Mutating a nanobody against YolD-like protein

The target was YolD-like protein: MENQSWGTPKIEGRGMVKWQPFASLPEQFIGISEMINDLNKVPKPIVSEDMWEQIERGLIHSMQTHEEILISYYRDGLIHDMYINVQHIEPMLKTIYCTDAFGLNTEFKFDELINMY

The starting nanobody, numbered sequentially along its chain, was: QVQLQESGGGLVQAGGSLRLSCKASGITLPILAMTWYRQAPGKERELVALIFGSSIAQTVDSVKGRFTISRDNVQNTVYLEMNNLKPEDTAVYYCNAEGQDGVTEYWGQGTQVTVSS

This is the structural model for those sequences.
Amino acid sequence: MENQSWGTPKIEGRGMVKWQPFASLPEQFIGISEMINDLNKVPKPIVSEDMWEQIERGLIHSMQTHEEILISYYRDGLIHDMYINVQHIEPMLKTIYCTDAFGLNTEFKFDELINMY
Amino acid sequence: QVQLQESGGGLVQAGGSLRLSCKASGITLPILAMTWYRQAPGKERELVALIFGSSIAQTVDSVKGRFTISRDNVQNTVYLEMNNLKPEDTAVYYCNAEGQDGVTEYWGQGTQVTVSS
């Protein structure tokens, strides 16, 4: 639970001994972490027409063959990778319905997909 | 400046066919999706068909099996093939293009389709 403002431990089990005498230091470190996270955010990548065609073929292939594929997607300012199995594509909702590596349902909007490996 | 120009509309008898075209020019941001809408007199504009990329396409139920959307990426043109036309298909048909930024949207001026009984 990283962004704990300090919901710190669990506090509620306040057994943590970490430098309570340095209360300001913990706050400083939390602020620094949040600032670093903001610095790691990137603008949404532009997906070339050729790359979208590659993504498109991979989605259709996964849906038809039930093979797992590795995608990259952009969400909340960050790029993520995930293995998915495509179950259904619903163009009117701009949505791709998938299962993740654990078999749990997940979904992506078309404009979130930026790469396929 | 991006411009969308529709063509192919006209007057046709019920049961007939038309092929609408929408050519995009001046594109500076890759287009994620192209969509056909229509608006009959006195009605709200409604979605008819959309295509993401080159092959992920869908039509609304009222025209399913009769209308087909396709895209020619070399010519930056989207087509709506309309078969077995009915008087209720009479409307002005508009082409729409959505950029990959999720915000930029372009509209054509529309082409009239009139289906006589």
């Amino acid at each position: 639970m990283e962004n704990q403002s300090w919901g710190t431990p669990k506090i509620e089990g306040r057994g943590m001994v970490k430098w309570q005498p340095f209360a300001s230091l913990p706050e400083q470190f939390i602020g620094i972490s949040e600032m670093i996270n903001d610095l790691n955010k990137v603008p949404k990548p532009i997906v070339s027409e050729d790359m979208w065609e590659q993504i498109e073929r991979g989605l259709i292939h996964s849906m038809q063959t039930h093979e797992e594929i590795l995608i990259s997607y952009y969400r909340d300012g960050l790029i993520h990778d995930m293995y998915i199995n495509v179950q259904h594509i619903e163009p009117m909702l701009k949505t791709i319905y998938c299962t993740d590596a654990f078999g749990l349902n997940t979904e992506f909007k078309f404009d979130e997909l930026i790469n396929m490996y | 400046q991006v411009q969308l120009q529709e063509s192919g509309g006209g007057l046709v008898q019920a049961g007939g066919s038309l092929r609408l075209s929408c050519k995009a020019s001046g594109i500076t941001l890759p287009i994620l999706a192209m969509t056909w809408y229509r608006q009959a007199p006195g009605k709200e504009r409604e979605l008819v068909a959309l295509i993401f990329g080159s092959s992920i396409a869908q039509t609304v139920d009222s025209v399913k099996g009769r209308f087909t959307i396709s895209r020619d990426n070399v010519q930056n043109t989207v087509y709506l093939e309309m078969n077995n036309l009915k008087p209720e298909d009479t409307a002005v048909y508009y082409c729409n293009a959505e950029g990959q930024d999720g915000v930029t949207e372009y509209w054509g001026q529309g082409t009239q389709v009139t289906v006589s009984s």

All structures and binding outcomes here were predicted by computation, and none was measured.

Step 1 changed the binder's CDR2, S to F at position 54 and S to A at 55. Both serines had made side-chain and backbone hydrogen bonds to target E56. Predicted affinity was about the same, and the starting design remained the current lead. The backbone bonds survived and neighbouring residues gained packing, so the hydroxyls seemed dispensable or their loss was offset.

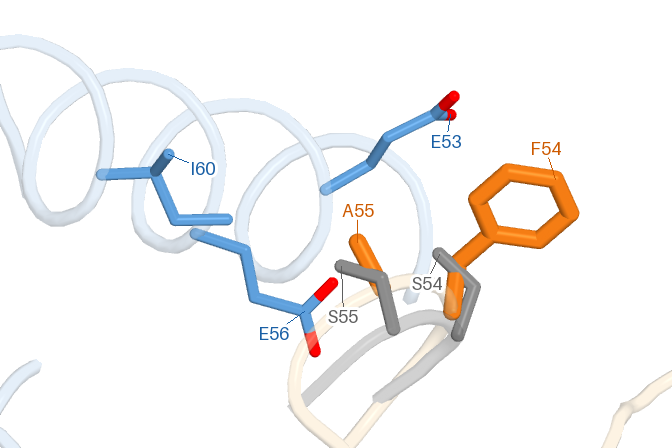
Binder positions 54 (S to F) and 55 (S to A) near target E56, with old side chains gray, new ones orange and target residues blue. The close-ups each come from a single predicted structure, whose polar contacts are dashed; some don't hold up in repeat predictions, and the text doesn't count them.

Step 2 mutated A to P at position 57, which grazed target P91, and Q to D at 58, which hydrogen-bonded to target E90 and the M92 backbone. The prediction hardly moved, and neither was kept. D58 still lay against target P91 and M92, but lost those bonds and brought a negative charge near E90, apparently at little net cost.

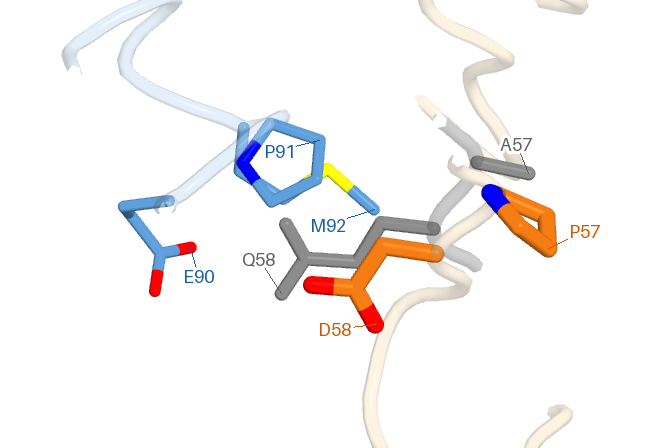
A to P at 57 and Q to D at 58, beside target E90, P91 and M92.

Step 3 paired Q to D at position 58, again beside target E90, with G to L at 99, a CDR3 site without stable target contact. This came out ahead in the prediction and became the current lead. D58 sat as in step 2 and L99 found no lasting partner, so the contacts did not explain the gain.

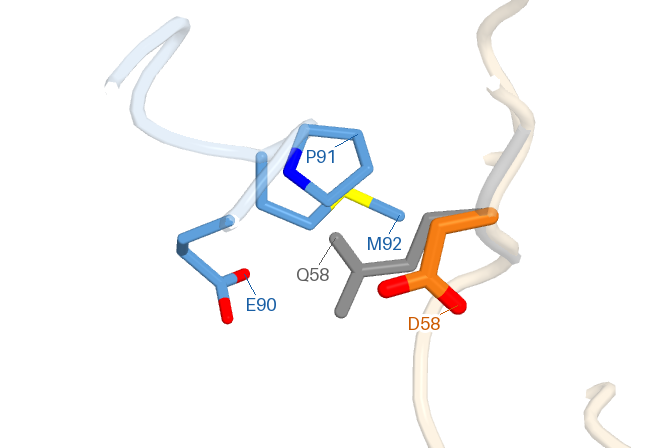
Q to D at 58, beside target E90, P91 and M92.

Step 4 changed F to Y at position 52 and I to F at 56. F52 had rested on target P91, K94 and F110, and I56 on target E56, P91 and F110. Predicted affinity was higher, and both were carried forward. Y52 kept the same partners, while F56 left P91 and reached target L59, I60 and I89. The larger ring probably filled this hydrophobic patch better, though its effect was not isolated. Binder R71 lost its salt bridge to target E49.

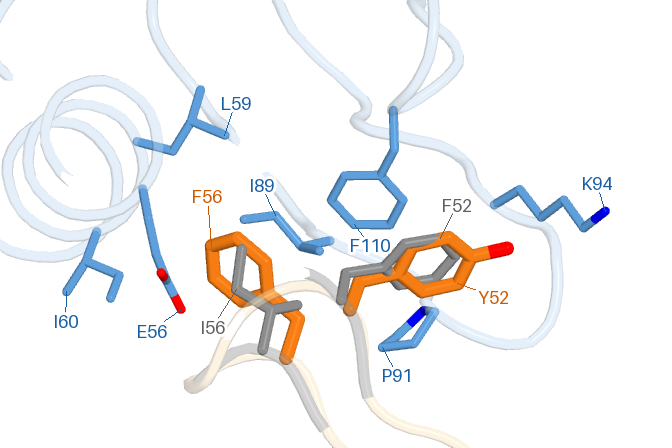
F to Y at 52 and I to F at 56, among target L59, I60, I89, K94 and F110.

Step 5 mutated F to M at position 56, in that patch, and D to T at 58, against target P91 and M92. The variant was predicted to bind far more weakly. T58 kept that packing, but M56 lost target L59 and I60 while gaining W52, and binder L50 left target M92. A flexible chain may have replaced the broad ring poorly.

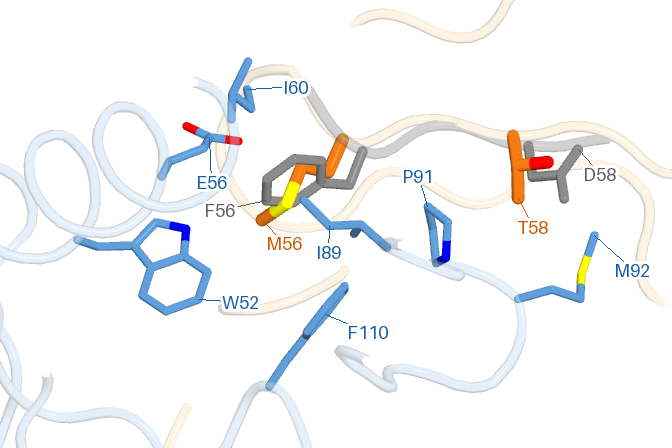
F to M at 56 and D to T at 58, with target W52, I60, P91 and M92.

Step 6 tried S to Y at position 55, a hydrogen-bond partner of target E56, and F to L at 56, in the hydrophobic patch. It came out behind in the prediction. Y55 added hydrogen bonds to target E53 and R57, but L56 missed target L59, and contacts elsewhere with target I46, M92 and E56 disappeared. The new bonds apparently could not cover these losses.

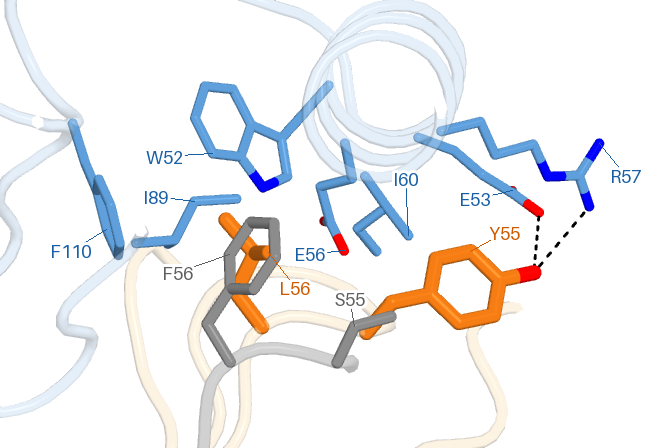
S to Y at 55 and F to L at 56, with target E53, E56, R57 and I60.

Step 7 changed G to K at position 53, which only brushed target W52 and E56, and S to D at 55, bonded to E56. Predicted affinity was far lower, and no reliable binding pose emerged. Lysine may have lacked room, or aspartate may have repelled the glutamate.

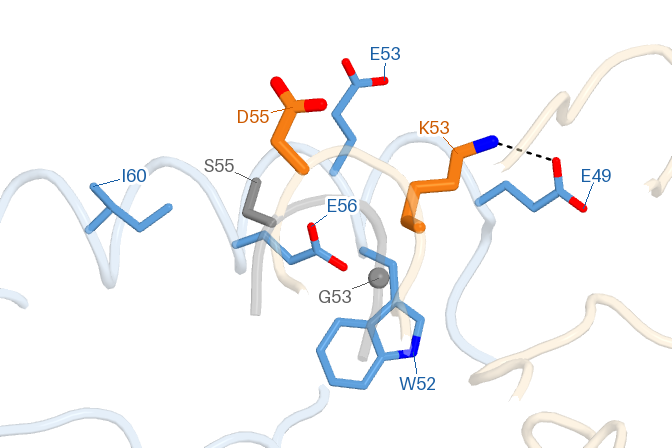
G to K at 53 and S to D at 55, near target W52 and E56.

Step 8 mutated S to Y at position 54 and S to T at 55, both hydrogen-bonded to target E56. Expected affinity was essentially unchanged, and the current lead stayed. Y54 bonded to target E49 and leaned on E53, while T55 lost the backbone bond to E56, so gains and losses perhaps cancelled.

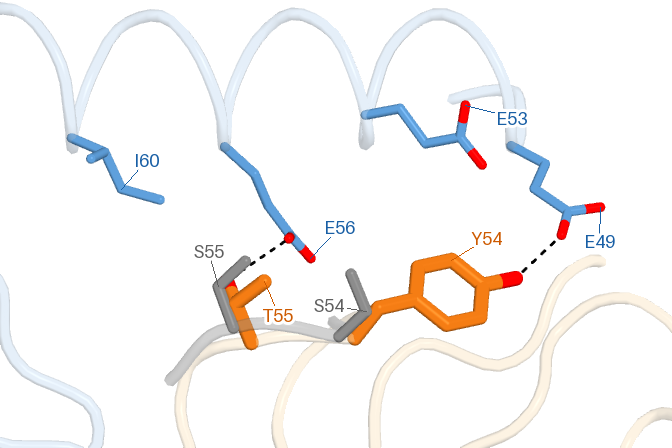
S to Y at 54 and S to T at 55, near target E49, E53 and E56.

Step 9 changed D to I at position 58, against target P91 and M92, and E to S at 98, which formed a salt bridge with target K94. The pair was expected to reduce affinity sharply. The complex could not be modelled with confidence; removing the salt bridge was one plausible cause.

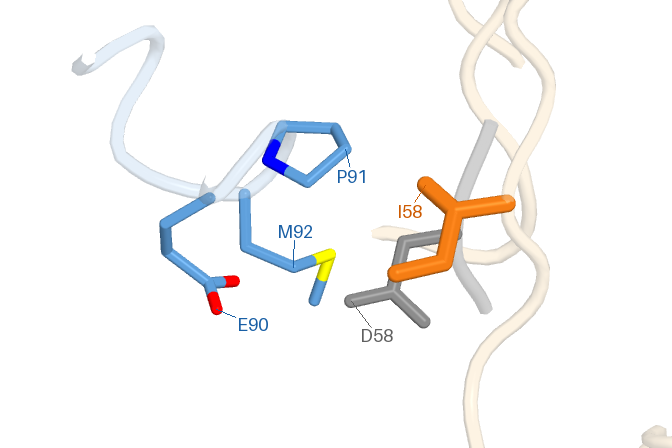
D to I at 58, near target E90, P91 and M92.

Step 10 introduced S to R at position 54, bonded to target E56, and A to P at 57, at the edge of target P91. The variant was predicted to bind more tightly and became the current lead. R54 kept only the backbone bond, and no new contact explained the gain. Positive charge may have suited the acidic target helix, or proline may have steadied the loop, although it brought no evident benefit in step 2.

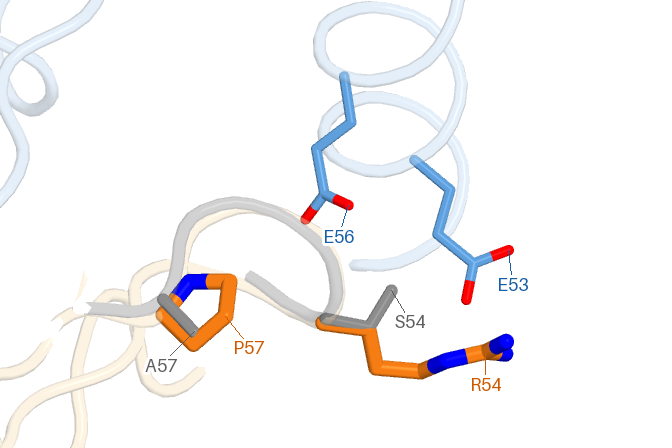
S to R at 54 and A to P at 57, with target E53 and E56.

Step 11 mutated A to G at position 33, a CDR1 site with no persistent target contact, and R to K at 54, whose backbone bonded to target E56. Predicted affinity was higher, and both joined the current lead. Contacts at both sites were unchanged, leaving the reason unclear.

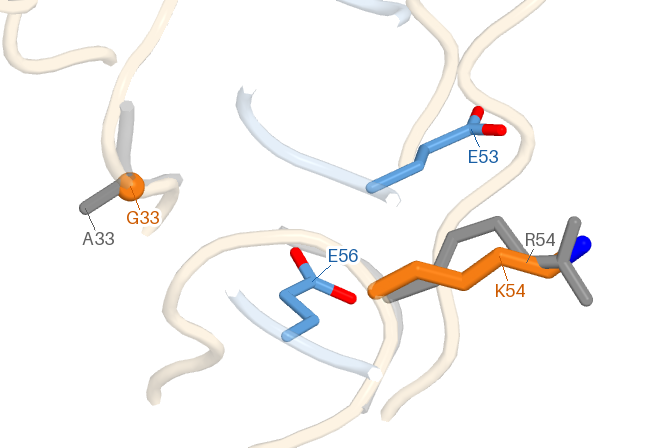
A to G at 33 and R to K at 54, with target E53 and E56.

Step 12 changed L to F at position 32, nestled against target W52, F110 and D111, and G to R at 53, which skimmed target W52 and E56. This came out far behind in the prediction. F32 kept its partners and R53 formed salt bridges with target E49 and E56, but binder K54 and S55 lost their backbone bonds to E56. Added bulk may have displaced the loop.

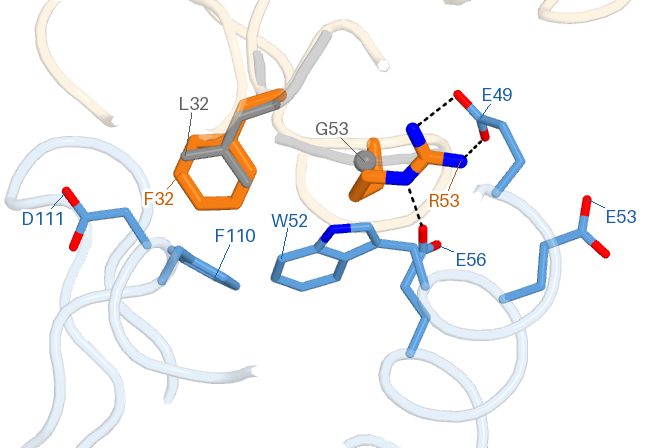
L to F at 32 and G to R at 53, among target E49, W52, E56 and F110.

Step 13 tried Y to R at position 52, which lay on target K94 and F110, and G to Y at 53, lightly touching target W52 and E56. Binding was predicted to be much weaker, with no dependable pose to inspect. Lost aromatic packing and crowding at 53 were both possible reasons.

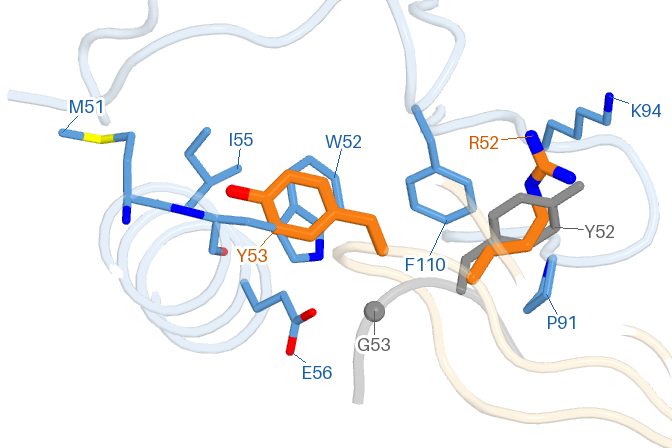
Y to R at 52 and G to Y at 53, laid onto the earlier design's pose near target W52, E56, K94 and F110.

Step 14 reversed step 4, with Y to F at position 52, on target K94 and F110, and F to I at 56, in the hydrophobic patch. Predicted affinity was far lower. F52 retained only target F110, and I56 lost target L59, I60, I89 and F110. A new salt bridge from binder K54 to target E49 apparently could not replace that packing.

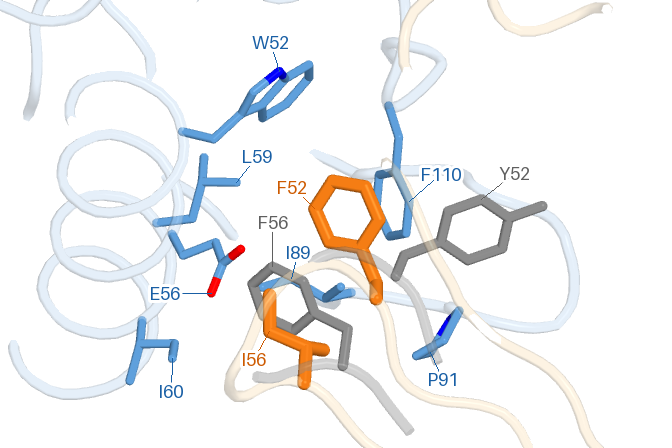
Y to F at 52 and F to I at 56, among target L59, I60, I89 and F110.

Step 15 mutated L to D at position 50, which covered target P91 and M92, and D to A at 101, in marginal contact with target K44 and D111. The pair was expected to reduce affinity greatly. D50 lost that packing, A101 stayed peripheral, binder L32 shifted off target F110 and D111, and binder F56 lost target L59. Placing a charge against a nonpolar surface was the likelier cause.

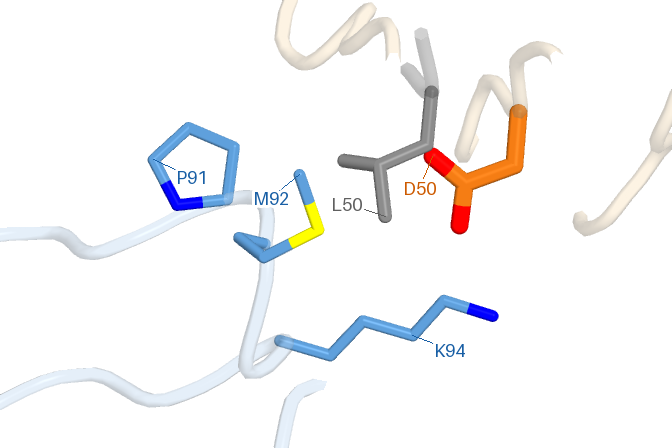
L to D at 50, near target P91, M92 and K94.

Step 16 changed D to S at position 58, on target P91 and M92, and E to R at 98, the salt-bridge partner of target K94. The variant was predicted to bind more weakly. S58 preserved the packing, but R98 put a positive charge beside K94, probably turning attraction into repulsion.

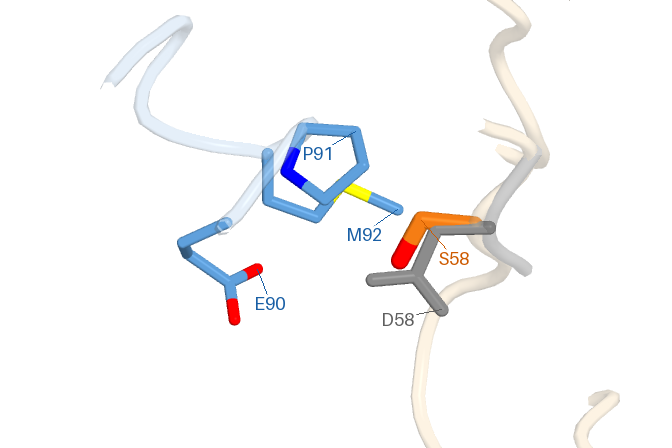
D to S at 58, beside target E90, P91 and M92.

The best design was the lead from step 11, with a confidently modelled interface and far higher predicted affinity than the start. It carried G33, Y52, K54, F56, P57, D58 and L99: QVQLQESGGGLVQAGGSLRLSCKASGITLPILGMTWYRQAPGKERELVALIYGKSFPDTVDSVKGRFTISRDNVQNTVYLEMNNLKPEDTAVYYCNAELQDGVTEYWGQGTQVTVSS

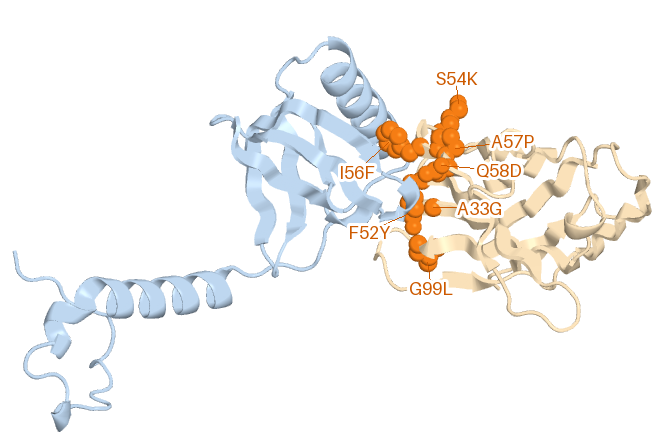
The final complex, with the target pale blue, the binder pale orange and side chains that differ from the start as orange spheres.

The predictions favored an aromatic centre in CDR2, with F56 on target L59, I60, I89, P91 and F110, and Y52 on target K94 and F110. Around it they favored nonpolar L50 against target P91 and M92, acidic E98 opposite target K94, and backbone hydrogen bonds from positions 54 and 55 to target E56. Position 54 accepted varied side chains, with positive ones in the best designs. Binder L32 on target W52, F110 and D111, Q100 on target K44, I46 and V47, and R71 opposite target E49 also supported the modelled interface.

Because mutations came in pairs, individual preferences remained inferences. The predictions disfavored variants with a large residue replacing G53, a nonaromatic residue at 56, a charge at 50 or 52, or no acid at 98. Extra hydrogen bonds and salt bridges did not rescue predicted affinity when the central packing or both backbone bonds were lost.